User: How can a minibinder cover a mostly helical site where exposed hydrophobic side chains lie among both acidic and basic ones? The target is a phage tail assembly protein from Marinobacter sp., possibly a single domain of it.

Target sequence: MTEDKKLILSTQKSIHKPIEIEIDGKTYQNRPLSRTTFDEVKKYEKDALKGDIEALYNQVQVLFGVPIEVLNKIDVRDINTLITYTMEQIFKSSAKTEKEKAEKNGSKPGQPSSA

Starting binder: SAELDKKMEEKAKEALEKIERLVAENAEEISQLPKDHQRLLYAPLMFLLKGEVALSTPENEEEIDAIFDNIMKEARERVEASKEYLEKLKAQ

In silico complex, binder last:
Amino acid sequence: MTEDKKLILSTQKSIHKPIEIEIDGKTYQNRPLSRTTFDEVKKYEKDALKGDIEALYNQVQVLFGVPIEVLNKIDVRDINTLITYTMEQIFKSSAKTEKEKAEKNGSKPGQPSSA
Amino acid sequence: SAELDKKMEEKAKEALEKIERLVAENAEEISQLPKDHQRLLYAPLMFLLKGEVALSTPENEEEIDAIFDNIMKEARERVEASKEYLEKLKAQ
């Protein structure tokens, strides 16, 4: 009777638009931000805060599926930039959240003040 | 439910303000860290907040409170980890 619109989900790809990066001409997309992936990224972030540089590279591997041997050739400062970019962009599709930050006018969206 | 979603949004705004205050209260110490390390703190705190809000499915207000208590606990632990790293750098 009624047409069913079935929501089709995948553990391999999100229905939401991914962040896309390019390394040496090859394109990678972030993996679905599942509870598992989010928890792994949080763990590596804690390790990085303690000075574990390898944890920075591991975060990119988890987020984008880039082979570690490719990542190991990338300047660690560029790895930091990529992680920061990803964290700033991955939730940007939430137009309501961006609108609320803009309306607060004195908030420092995406970057806290050191003052 | 729509009522719980609204509560989550209100708590998220409060948590954002608390995180900004936490960072501001530690600003002088944090400013002594290498610039790249400071970025490891700021963006990840926003990622923590937004990710937990997006991934959580609380069934009542008590679960909402627990989610945000945990977010703030983890945010404080990350600020402390940064200060401990700063002390390691000073000892070199």

Reply: It has to bury the oily surface without stranding the nearby charges. All structures and binding outcomes here are computed predictions, not measurements. At the start, the binder's second helix lies against target Phe38, Met87 and Phe91, while its third runs past target Lys42, Lys46 and Leu49. Each candidate is compared with the parent sequence, meaning the best design so far.

User: What does Leu40Ile do in the second helix?

Reply: Predicted binding is much weaker. Binder Leu40 only grazes target Glu45, Leu49, Leu56 and Asn80, yet with isoleucine the binder has no reliable placement. Such light contacts don't explain the loss, though branching next to the backbone may suit the helix poorly.

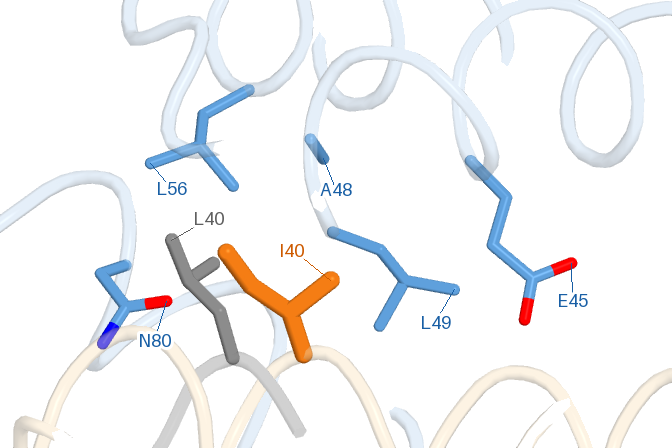
Leu40Ile near target Glu45, Leu49, Leu56 and Asn80, with the old side chain gray, the new one orange and target residues blue. Dashes in these pictures mark polar contacts in a single prediction; the discussion ignores those that don't recur across predictions.

User: What about Phe47Trp with Gly51Ile?

Reply: The pair brings a large predicted loss. Binder Phe47 nestles among target Leu33, Phe38, Val41, Met87, Ile90 and Phe91, and binder Gly51 skims two of these, Phe38 and Phe91. The mutant's position is uncertain. Both replacements add bulk and could crowd this hydrophobic patch.

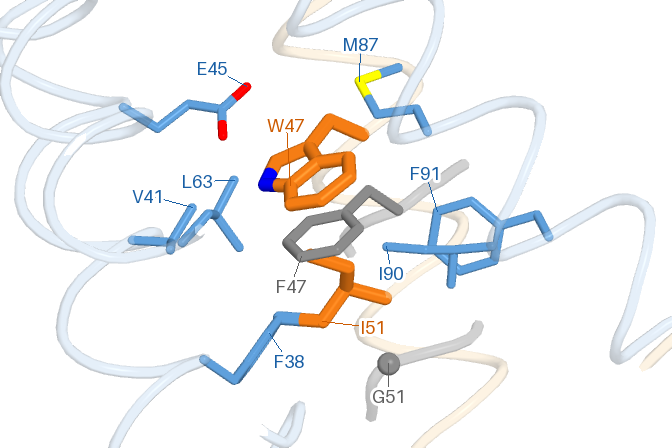
Phe47Trp and Gly51Ile beside target Phe38, Val41, Met87, Ile90 and Phe91.

User: And Glu9Val together with Arg78Gly?

Reply: This candidate is strongly disfavored by the calculation. Binder Glu9, in the first helix, has no consistent target contact, whereas Arg78, in the third, hydrogen-bonds to the backbone of target Lys42 and rests on target Leu49. No dependable complex emerges afterward. Glycine may cost both contacts and helix stability, but the two mutations can't be separated.

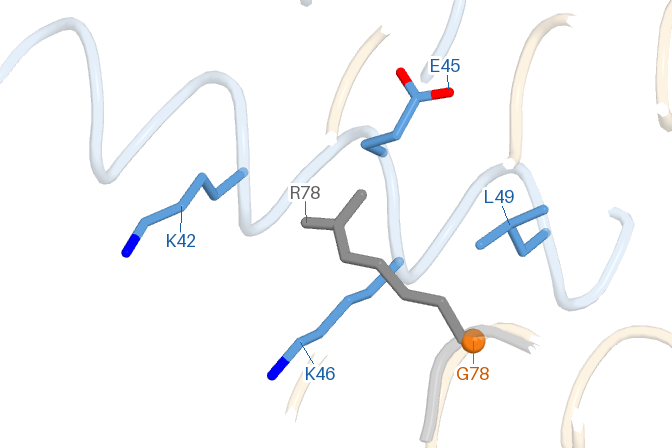
Arg78Gly overlaid on the parent's pose, with target Lys42, Glu45, Lys46 and Leu49.

User: How does Glu52Arg fare?

Reply: Predicted affinity is far lower. From the second helix, binder Glu52 forms salt bridges with target Arg35 and Lys42 and leans on target Phe38. Arginine leaves the binding mode unresolved, probably because it brings a positive charge to two others.

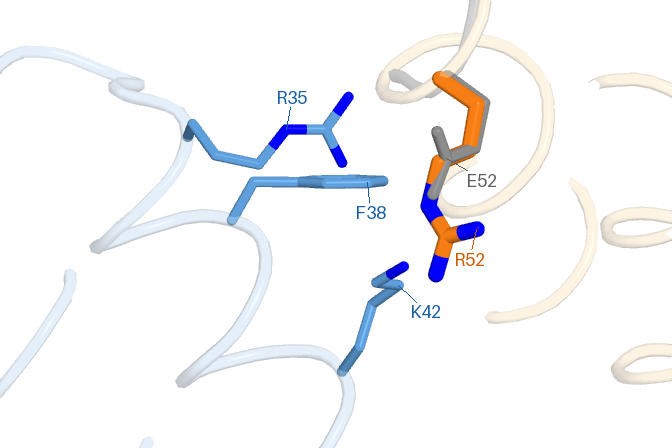
Glu52Arg superimposed on the parent's pose, near target Arg35, Phe38 and Lys42.

User: What happens with Lys50Arg and Tyr85Lys?

Reply: They are expected to reduce affinity sharply. Binder Lys50 lies against target Phe91, and binder Tyr85 covers target Lys50 and Gly51. The mutant cannot be placed with confidence. A new lysine facing target Lys50 could be repelled, although either mutation may contribute.

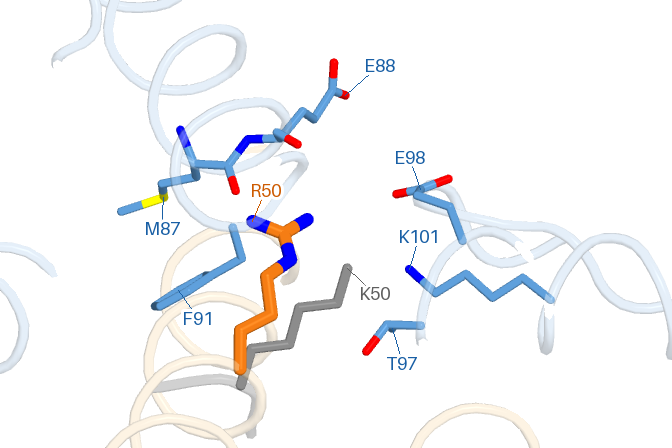
Lys50Arg laid onto the parent's pose, with target residues including Met87, Glu88 and Phe91.

User: What does Leu55Met do?

Reply: It gives a large predicted loss. Binder Leu55, at the end of the second helix, sits against target Arg35 and Phe38, while the methionine version finds no clear docking position. Both side chains are hydrophobic, so leucine's branched shape may be what fits.

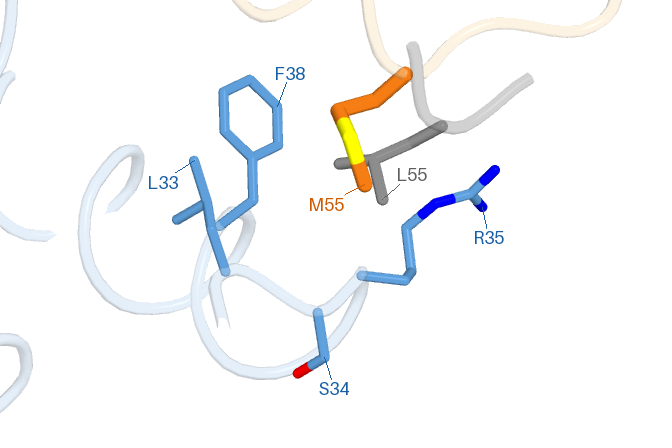
Leu55Met next to target Leu33, Ser34, Arg35 and Phe38.

User: And Ser82Ala, in the third helix?

Reply: Predicted binding is stronger, and Ser82Ala is the first mutation carried into the parent sequence. Either side chain only brushes target Leu49, so the contact changes lie elsewhere. Binder Asp36 gains a backbone hydrogen bond to target Asn80, binder Leu40 settles against that same residue, and binder His37 hydrogen-bonds to the backbone of target Leu49. Binder Arg78 loses its bond to target Lys42. Alanine favors helices more than serine does and may steady the fold.

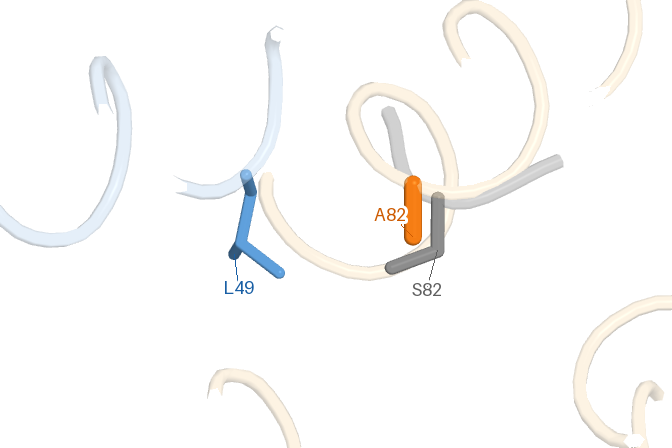
Ser82Ala beside target Leu49.

User: On that parent, what does Glu52Gln do?

Reply: The calculation strongly disfavors it. Glutamine keeps roughly the shape of glutamate but cannot form salt bridges with target Arg35 and Lys42, and the complex becomes uncertain. Taken with Glu52Arg, this suggests the negative charge matters, despite target Asp39 nearby.

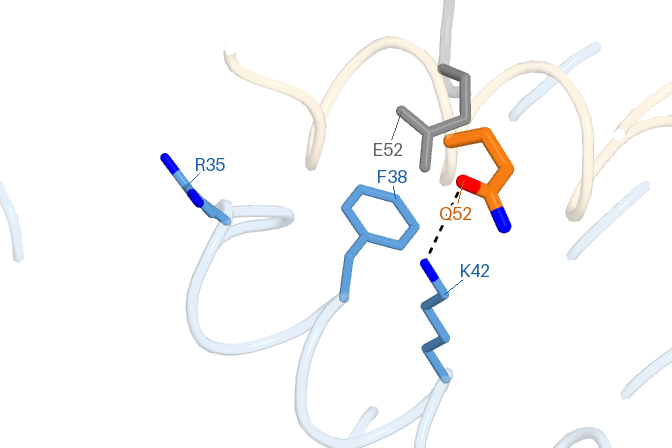
Glu52Gln with target Arg35, Phe38 and Lys42.

User: How about Leu48Ala?

Reply: Predicted affinity is much lower. Binder Leu48 makes only glancing contact with target Phe38 and Lys42, yet alanine yields no trustworthy arrangement. The contacts don't account for this; perhaps leucine supports the binder's own helix packing.

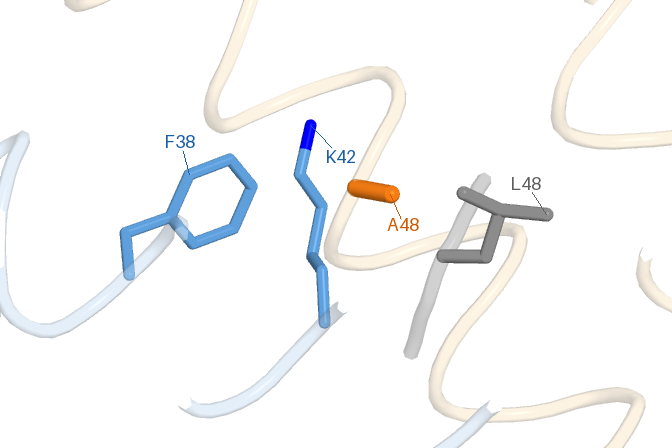
Leu48Ala near target Phe38 and Lys42.

User: What does Gly51Leu do?

Reply: The predicted loss is large. Binder Gly51 just reaches target Phe38 and Phe91, and with leucine the binder has no settled position. This single mutation suggests that lacking a side chain lets the helix approach those rings closely.

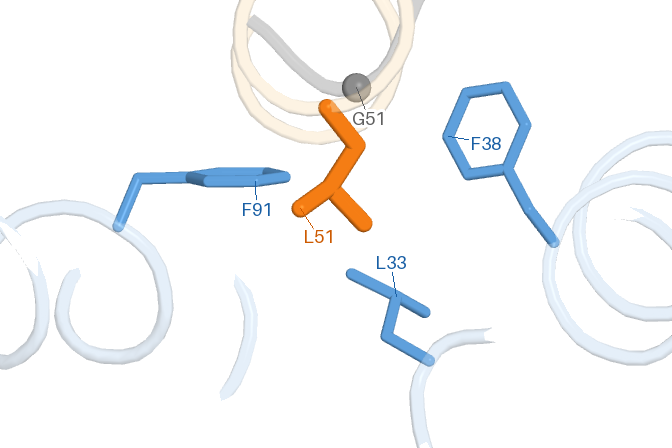
Gly51Leu overlaid on the parent's pose, with target Leu33, Phe38 and Phe91.

User: And Leu55Asp?

Reply: It is expected to reduce affinity greatly. In this parent, binder Leu55 contacts target Ser34, Arg35 and Phe38. Aspartate might in principle pair with that arginine, but no convincing complex forms. As with methionine, the likely cost is leucine's particular nonpolar fit.

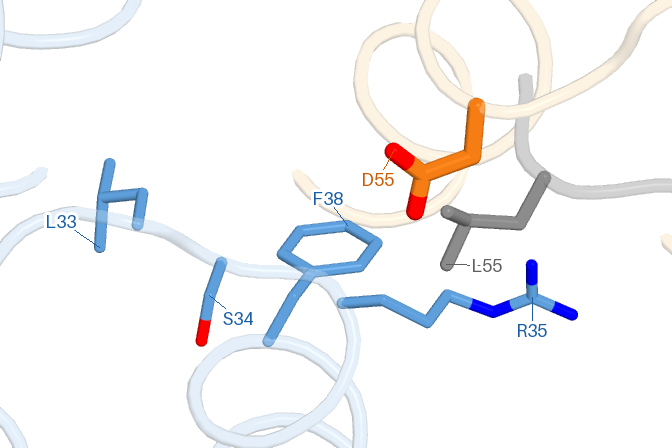
Leu55Asp beside target Leu33, Ser34, Arg35 and Phe38.

User: What comes of Arg78Lys?

Reply: Predicted binding is far weaker. Binder Arg78 now stretches along target Glu45, Lys46 and Leu49, forming a salt bridge with the glutamate. Lysine keeps the charge, yet its complex is poorly defined. Charge alone seems insufficient, and arginine's broad, flat end may matter.

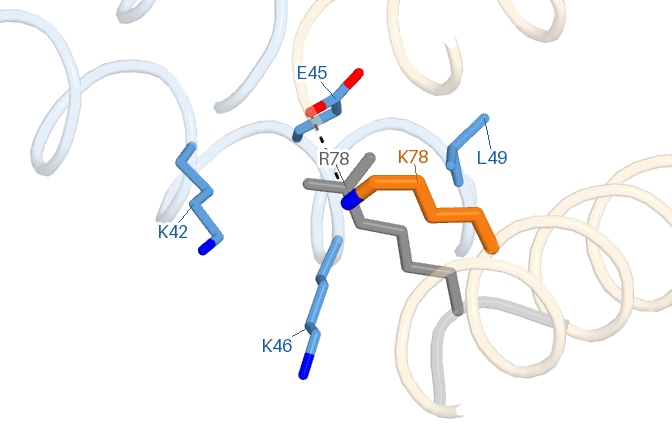
Arg78Lys among target Lys42, Glu45, Lys46 and Leu49.

User: What about Ser31Ala with Lys50Glu?

Reply: The pair gives a predicted gain, and both join the parent sequence. Binder position 31, in the first helix, has no lasting target contact either way, and binder Glu50 rests on target Phe91 as the lysine did. Target Glu88 gains a salt bridge with binder Arg39 and contact with binder Ala43. Meanwhile, binder Arg78 loses its bridge to target Glu45, and binder Glu74 and Arg78 stop packing against target Lys46. The interface may be shifting a little, but neither mutation can take sole credit.

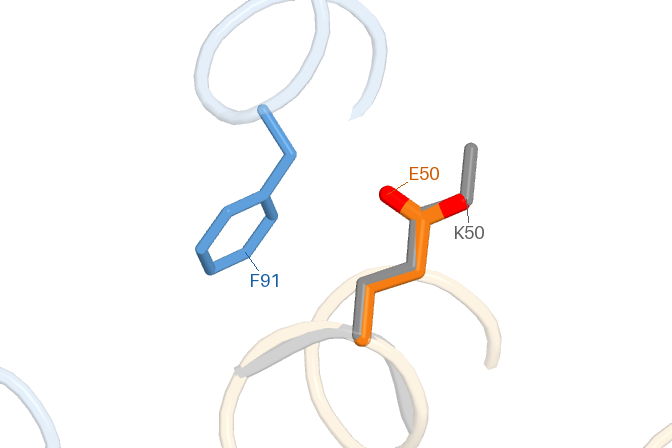
Lys50Glu next to target Phe91.

User: How does Phe47Met fare?

Reply: It is heavily disfavored by the calculation. Methionine still touches target Met87 and Phe91 but gives up target Leu33, Phe38, Val41 and Ile90. Binder Arg39 also loses hold of target Thr84 and Glu88, although binder Arg78 regains its salt bridge. A flexible chain apparently cannot fill the space as the ring does.

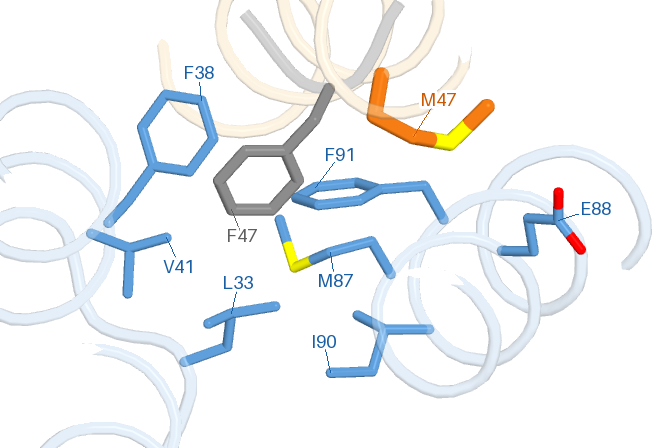
Phe47Met amid target Leu33, Phe38, Val41, Met87, Ile90 and Phe91.

User: And Asp36Ala combined with Leu48Met?

Reply: Predicted affinity is far lower. Binder Asp36 has a backbone hydrogen bond to target Asn80, and binder Leu48 lightly touches target Phe38 and Lys42. The mutant lacks a reliable placement. Alanine could keep a backbone bond, so these contacts offer little explanation.

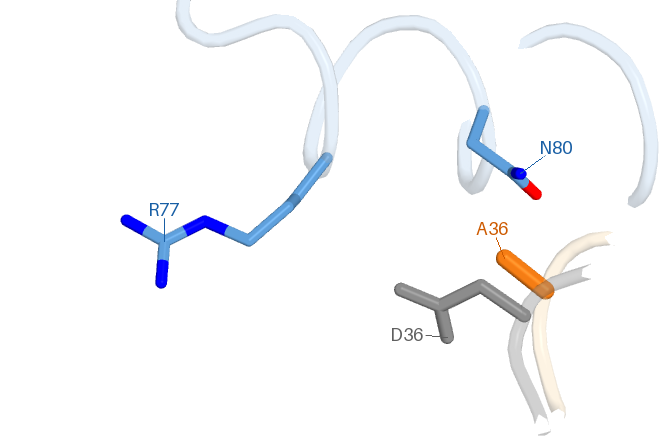
Asp36Ala superimposed on the parent's pose, near target Arg77 and Asn80.

User: What does Pro44Thr do?

Reply: It is expected to enhance affinity and enters the parent sequence. Threonine meets target Glu45 and Met87 just as proline does. Binder Glu74 gains a salt bridge with target Lys42, binder Leu40 trades target Asn80 for Leu49, and binder Arg39 adds packing against target Glu88. Hydrogen bonds from binder Asp36 and Arg39 to target Asn80 and Thr84, respectively, disappear. Proline lacks a backbone amide hydrogen, so replacing it may relax the second helix.

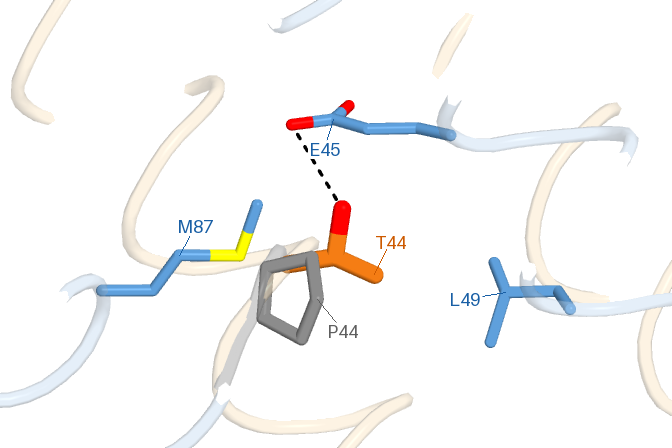
Pro44Thr with target Glu45, Leu49 and Met87.

User: What happens with Arg78Tyr and Ala82Phe?

Reply: Predicted binding is about the same, so the parent sequence stays. Binder Tyr78 lies along target Glu45, Lys46 and Leu49 without arginine's salt bridge, and binder Phe82 presses on target Leu49, which alanine hardly reaches. Binder Asp36 regains its backbone bond to target Asn80. Added packing may offset the lost charge pair.

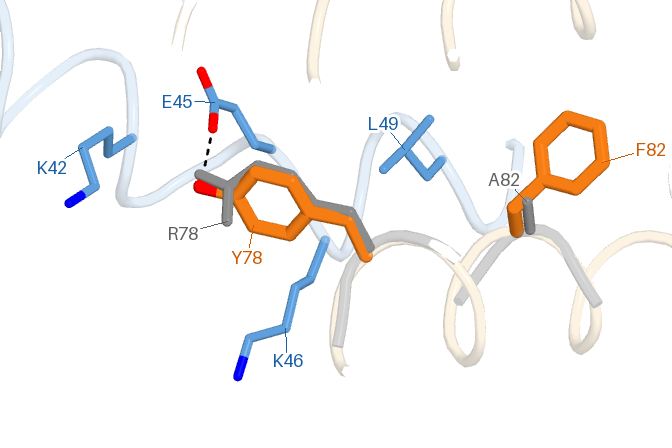
Arg78Tyr and Ala82Phe beside target Lys42, Glu45, Lys46 and Leu49.

User: How about Gly51Asn with Tyr85Val?

Reply: Together they cause a large predicted loss. Binder Asn51 makes fuller contact with target Phe38, while binder Val85 keeps target Lys50 but no longer reaches target Gly51. Binder Glu84 loses its salt bridge with target Lys50, and binder Leu55 leaves target Ser34. Crowding by asparagine, reduced coverage by valine, or both could be responsible.

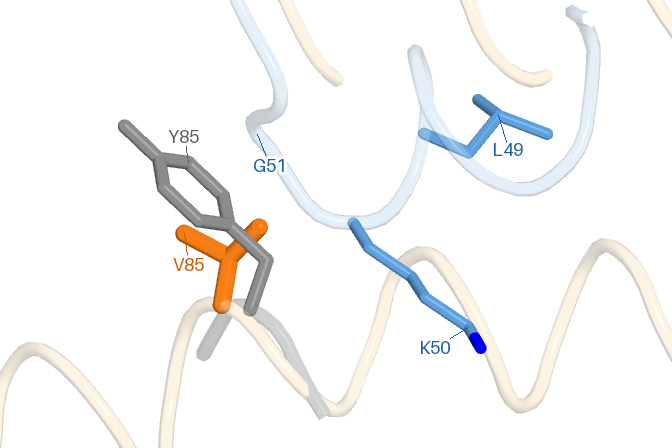
Tyr85Val near target Leu49, Lys50 and Gly51.

User: And Leu41Pro with Ala81Val?

Reply: Predicted binding is much weaker. Binder position 41 contacts target Leu49 before and after, while binder position 81 exchanges target Lys46 for Leu49 and stays on target Lys50. Binder Glu84 loses its packing and salt bridge with that last lysine. Proline may distort the second helix and valine may displace the third, but their effects aren't isolated.

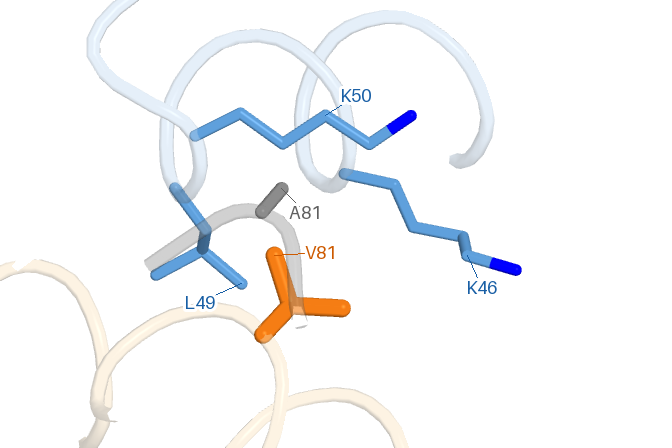
Ala81Val next to target Lys46, Leu49 and Lys50.

User: Which design is best overall?

Reply: It is the one carrying Ser31Ala, Pro44Thr, Lys50Glu and Ser82Ala. Its predicted binding is far stronger than the starting binder's, and its interface is modelled with confidence.

Final binder: SAELDKKMEEKAKEALEKIERLVAENAEEIAQLPKDHQRLLYATLMFLLEGEVALSTPENEEEIDAIFDNIMKEARERVEAAKEYLEKLKAQ

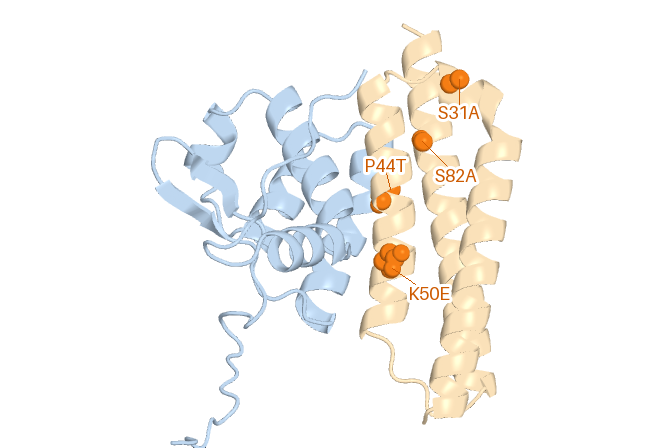
The whole final complex, with the target pale blue, the binder pale orange and side chains that differ from the start as orange spheres.

User: So what does this target want from a binder?

Reply: On the binder's second helix, the predictions favor Phe47 in the hydrophobic patch around target Phe38 and Met87, Gly51 leaving room beside it, and Leu55 at its edge. They favor an acidic Glu52 to pair with target Arg35 and Lys42, and keeping binder Leu40 and Leu48 despite their modest contacts.

On the third helix, they favor a broad side chain at position 78 against target Glu45 and Leu49: arginine, or tyrosine when accompanied by binder Phe82. The modelled interface also pairs binder Glu74, Glu77 and Glu84 with target Lys42, Lys46 and Lys50, and lays binder Tyr85 over target Lys50 and Gly51, though no single mutation tests these.

The predicted gains come from binder Ala82, Thr44 and the Ala31 and Glu50 pair, which leave their own target contacts unchanged and may work by adjusting the helices. The predictions argue against adding bulk at binder position 51, removing the negative charge at 52, or assuming that a similar side chain can stand in at 40, 47, 55 or 78.